Refining a Helical Minibinder Against a Hemerythrin-Like Protein

The starting design is a 90-residue minibinder that lays two helices against a hemerythrin-like domain-containing protein from unclassified Betaproteobacteria. All structures and binding effects described here are computed, not measured.

Target sequence: MPKTKPTTPSAIELLKQDHDYLKQAYRRFEKMDRQDRPALRALVGDVCRVLETHVKLEEELFYPAVRKVLGDEDLMHEAEIAHDFAKILVGRLKRMKVTDSAYVATFTVLCEYVMQHIKDEESEIFDKAKRRKLDLQALGRKLIARKIDLEEAK

Starting binder: SALEKKFKKNFKELYAIKEQIRRIRKQRAALKAKEAAEEEEEDDDDDDGDGGSSIRAELRALKKEFVELMAKKMELLMELIPVAAEIDAQ

Computed backbone of the complex, before any changes:
């Protein structure tokens, strides 16, 4: 009998859930009172945490699997360098105080950059990966297991 | 404001650099395919190999340009932070 439905999301569905969270977090940031420093710090902290875990899952598990089936090393190199930019900005935010004059600006640059990266990744990497022989359900299970490990080590 | 327009214009420049990087990636893919086709033709001895050497030279030149554009992208991104901070200080 064929399986009626998976119990977990595919790798792409799981990663898109993070993308949706990040898009919604940026919308909340655009509408929030930026003088509410506790709320601002909480939002920025959550976004940085989600990004760090998301990037780690992609680089450890998703990108190596996709690299094997796409055969486009320049595309994968470009994606990894885009992550390096995001890591630099996350690192800056983690060392800053919410009262630093550049805090909001640094977060804004991070969010704008992440929104563009998400658009590129979904249109160029995710779409191509769906057309290839890659077991996205099995990869999704690996991503979930690793995500749990990363969140418990925090 | 004028600073916010400058900030968004700089992000448009980042997108333009990304489009240049994408174009180079496509050019490199085409050259790699051409190199593969010429390697299948290497049993032909009427060429001294300058064509293959020229393609590899082009590939190296394009890779250098790719790396340089990535560095420019990084520099431009880092330059946006002071502009954004000036907006926040208003």

Helix 1 supplies salt bridges, with binder K18, R22, R25 and R28 facing an acidic patch that includes target D74, E78, D120 and E124. Helix 2 supplies hydrophobic packing, with binder M70, M74, L77 and M78 covering target I81, F85, I88 and Y113. Each candidate carries binder mutations made on the best design so far, called the parent.

The first candidate combines F66N and M74P, and predicted affinity decreases. These helix 2 residues originally rest on target H77 and F85, respectively, whereas the mutant has no reliable placement. Proline probably disrupts the helix, though losing the aromatic ring may also matter.

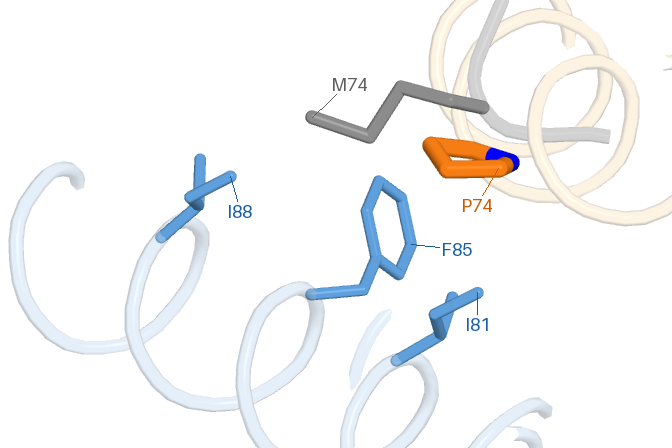
Binder mutation M74P, with the old side chain gray, the new one orange, and target I81, F85 and I88 blue. Only one of the repeated predictions is pictured each time, with dashes for its possible hydrogen bonds; only those that persist from model to model count as bonds in the text.

With F11N and M74V, predicted binding is weaker. In the parent, binder F11 lies against target E112 and binder M74 against target F85. The new contacts are uncertain, but valine may be too short, and both replacements are poorer helix formers.

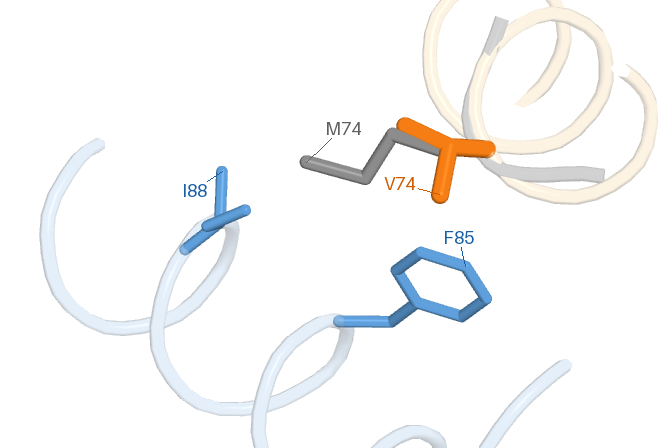
M74V, overlaid on the parent's pose, beside target F85 and I88.

Pairing I21V with A84K increases predicted affinity. Binder position 21 only grazes target E78 before and after. Near the end of helix 2, lysine keeps alanine's contact with target A105 and extends to target T108, while binder F66 and I81 gain packing. These additions may outweigh the lysine's closeness to positively charged target R34. This candidate becomes the parent.

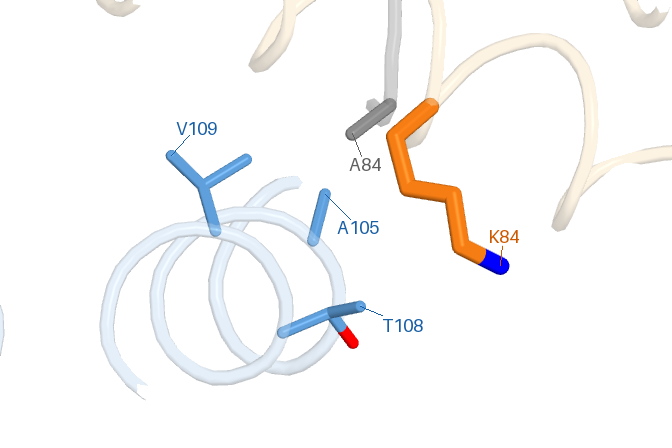
A84K beside target A105, T108 and V109.

R22K with M70W makes predicted binding much weaker. Binder R22 has no stable partner in this parent, while binder M70 sits against target I81. Tryptophan may be too bulky there, although the mutant's position is too uncertain to tell.

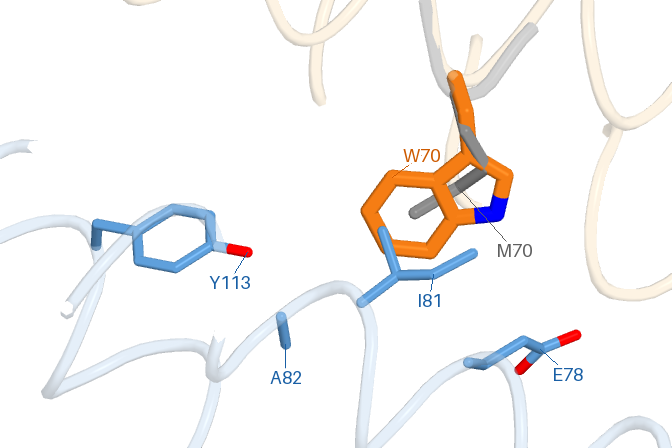
M70W among target E78, I81, A82 and Y113.

When F11L accompanies R22K, predicted affinity increases greatly, and both are kept. Leucine gives up the contact with target E112, and lysine merely brushes target E124, which explains little. The benefit may be indirect: binder Y15 now meets target Q116, and binder K18 bridges to target E78 and E124. Since R22K is tolerated here, M70W looks the likelier cause of the preceding loss.

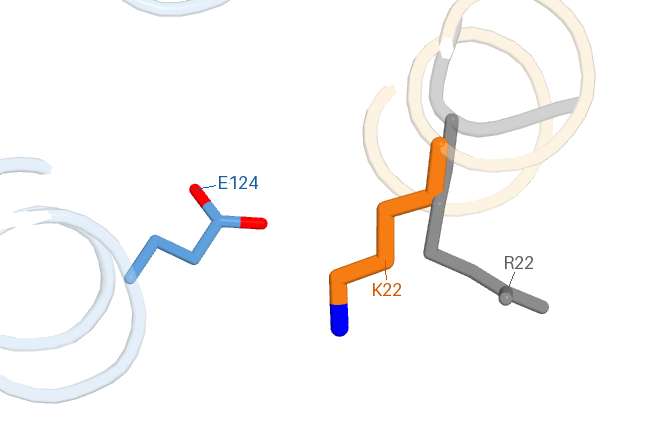
R22K near target E124.

The next candidate carries R28W and M70F, and predicted affinity decreases sharply. No dependable complex emerges. Tryptophan cannot replace arginine's salt bridge to target D74, and phenylalanine may crowd the place where methionine meets target I81.

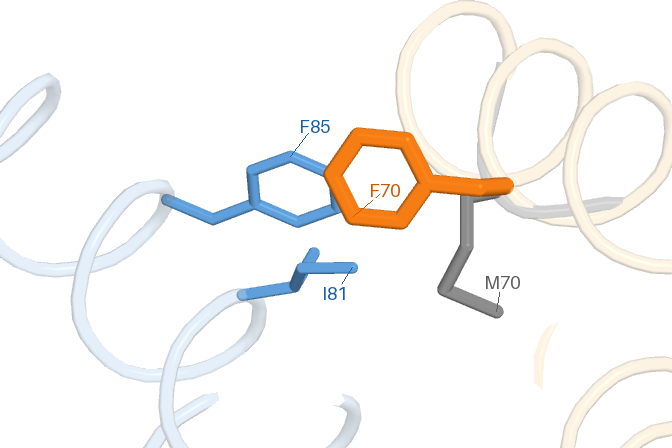
M70F, superimposed on the parent's pose, with target I81 and F85.

For K32M and K84Q, predicted binding is far weaker. The parent's K32 pairs with target D74, and its K84 lies along target A105 and T108. The mutant cannot be placed with confidence, but losing the salt bridge plausibly costs more than any relief of repulsion from target R34 returns.

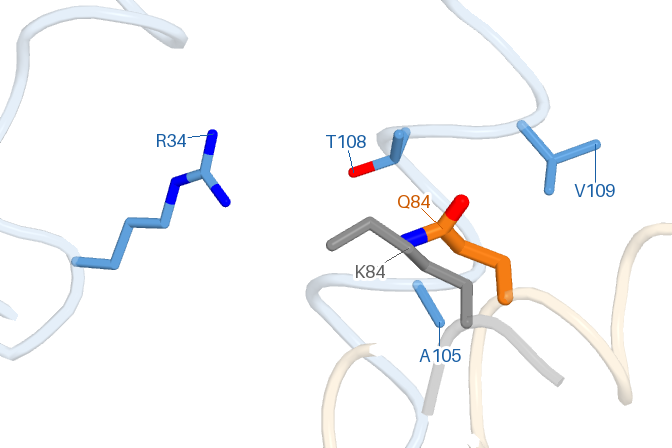
K84Q with target R34, A105, T108 and V109.

V21N together with M70L decreases predicted affinity. Valine, which in this parent rests on target E78, gives way to an asparagine that hardly reaches it, and binder position 70 shifts from target I81 to E78. Binder K18 also loses its bridges to target E78 and E124, which may contribute.

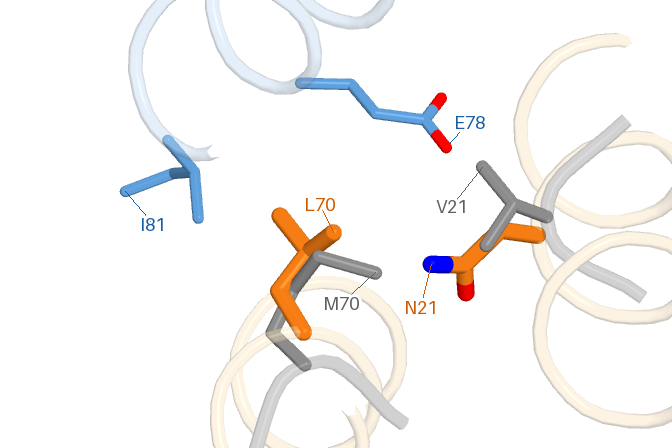
M70L and V21N beside target E78 and I81.

Introducing F66K and L77R leaves predicted binding much weaker. In the parent, binder F66 covers target E78 and I81, and binder L77 nestles among target F85, L89, V109 and Y113. The mutant finds no convincing fit, probably because burying charges on largely nonpolar surface is costly.

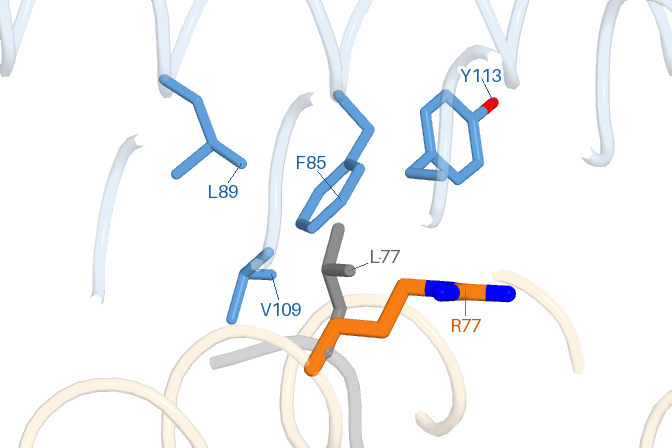
L77R among target F85, L89, V109 and Y113.

A large decrease in predicted affinity follows R28F and K73L. Phenylalanine still touches target D74 but cannot pair with its charge. Leucine keeps the lysine's contact with target F85 but loses target Y113. Either loss could be responsible.

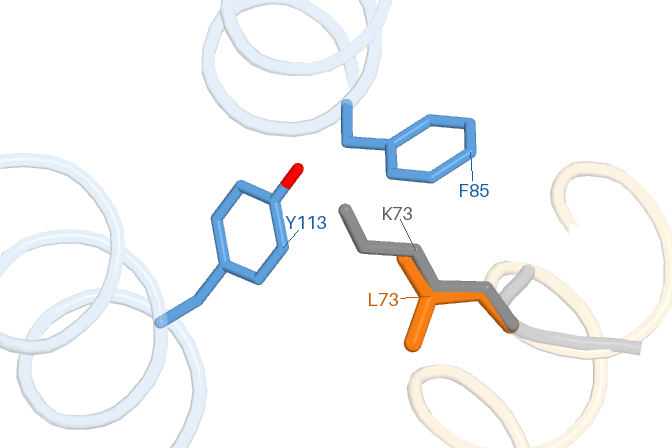
K73L beside target F85 and Y113.

With Y15M and the reversion K22R, predicted affinity decreases steeply. Tyrosine hydrogen-bonds to target E112 and leans on target Q116, while methionine holds neither. Arginine loses the lysine's faint contact with target E124. The missing tyrosine contacts are a plausible cause, although binder K18 also loses salt bridges.

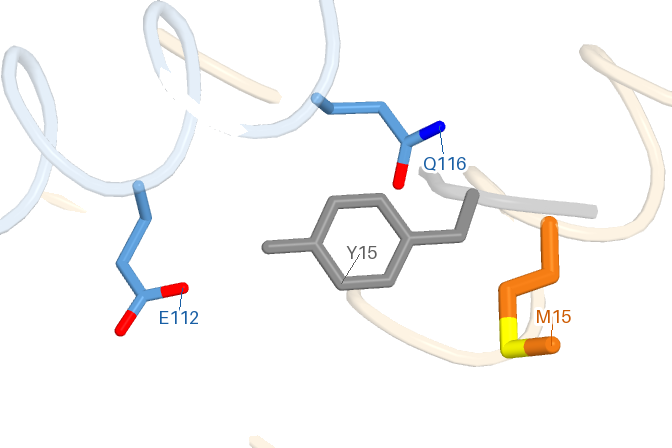
Y15M near target E112 and Q116.

K73E and M74L give stronger predicted binding. Glutamate stays against target F85 and accepts a hydrogen bond from target Y113, where lysine offered only packing. Leucine retains methionine's contact with target F85 and adds target I88. Both seem suited to a hydrophobic patch edged by a tyrosine hydroxyl, and both pass into the parent.

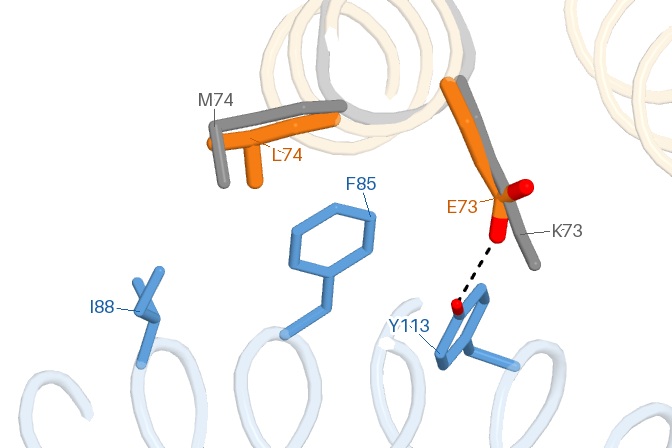
K73E and M74L with target F85, I88 and Y113.

After F66L and I81L, predicted binding is far weaker, and the binder sits differently. Its residue 66 leaves target E78 and I81 for target I148, and its residue 81 loses hold of target T106 and V109. Both replacements are hydrophobic, which suggests that shape matters at one or both sites.

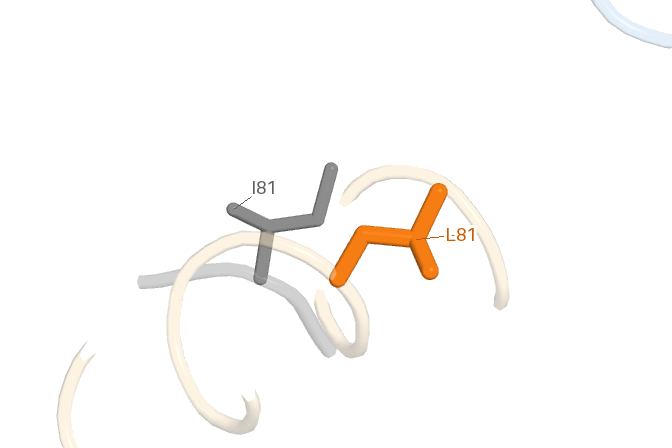
Binder I81L, with the parent laid onto the new pose.

R25M with M70S leaves predicted affinity about unchanged. Methionine forfeits arginine's salt bridges to target E78 and E124 but lies against target D74, L75 and E78. Serine keeps the contact with target I81 and drops target F85. A regained bridge from binder K18 to target E78 may compensate. The parent is retained.

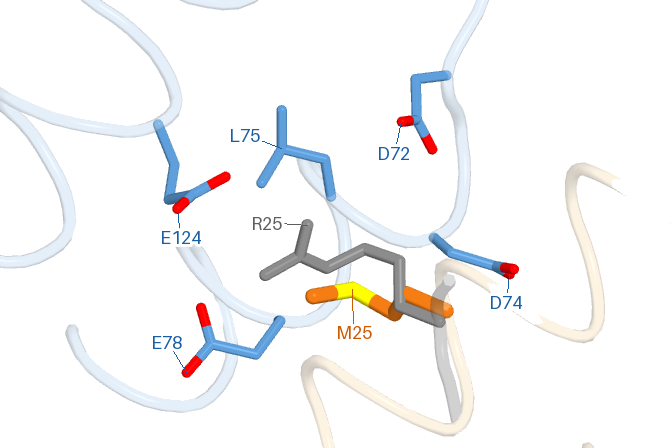
R25M among target D72, D74, L75, E78 and E124.

Combining K18A and L80M increases predicted affinity, and both are kept. Alanine still meets target Q116 but loses the salt bridge to target D120, and methionine touches target V109 more lightly than leucine does. The gain may arise elsewhere, as binder R25 takes up target D120 and binder L11 settles against target E112.

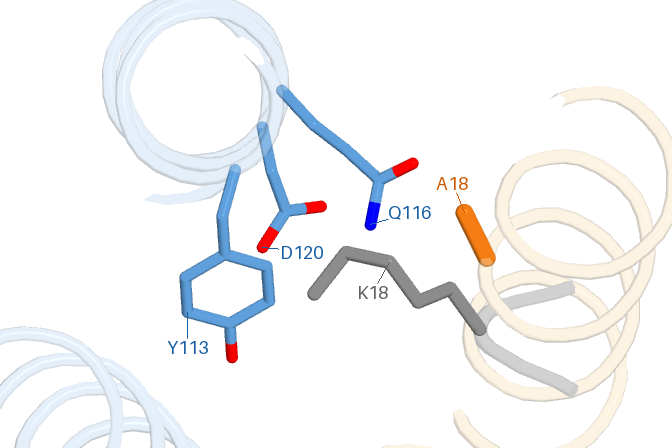
K18A beside target Y113, Q116 and D120.

This last candidate is the best overall, with predicted binding far stronger than at the start. It carries F11L, K18A, I21V, R22K, K73E, M74L, L80M and A84K.

Final binder: SALEKKFKKNLKELYAIAEQVKRIRKQRAALKAKEAAEEEEEDDDDDDGDGGSSIRAELRALKKEFVELMAKELELLMEMIPVKAEIDAQ

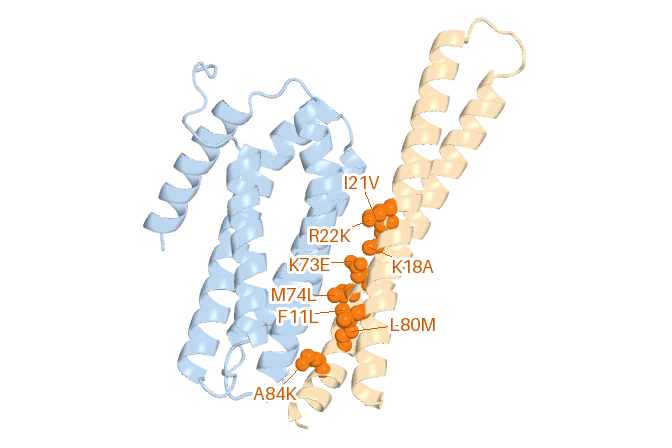
The final complex, with the target pale blue, the binder pale orange, and side chains that differ from the start as orange spheres.

Because mutations come in pairs, the preferences at single positions remain inferences. On helix 1, the predictions favor positive side chains at binder positions 28 and 32, facing target D74, and retention of binder Y15. Charge appears more dispensable at binder positions 18 and 25.

On helix 2, they favor well-fitted hydrophobic residues, binder F66, L74, L77 and I81, over the surface around target I81, F85 and V109. They also favor a hydrogen-bond acceptor at binder position 73 for target Y113, and lysine at binder position 84 reaching target T108. They argue against proline or valine at binder position 74, aromatic bulk at 70, charges at 66 and 77, and nonpolar replacements for the salt bridges to target D74.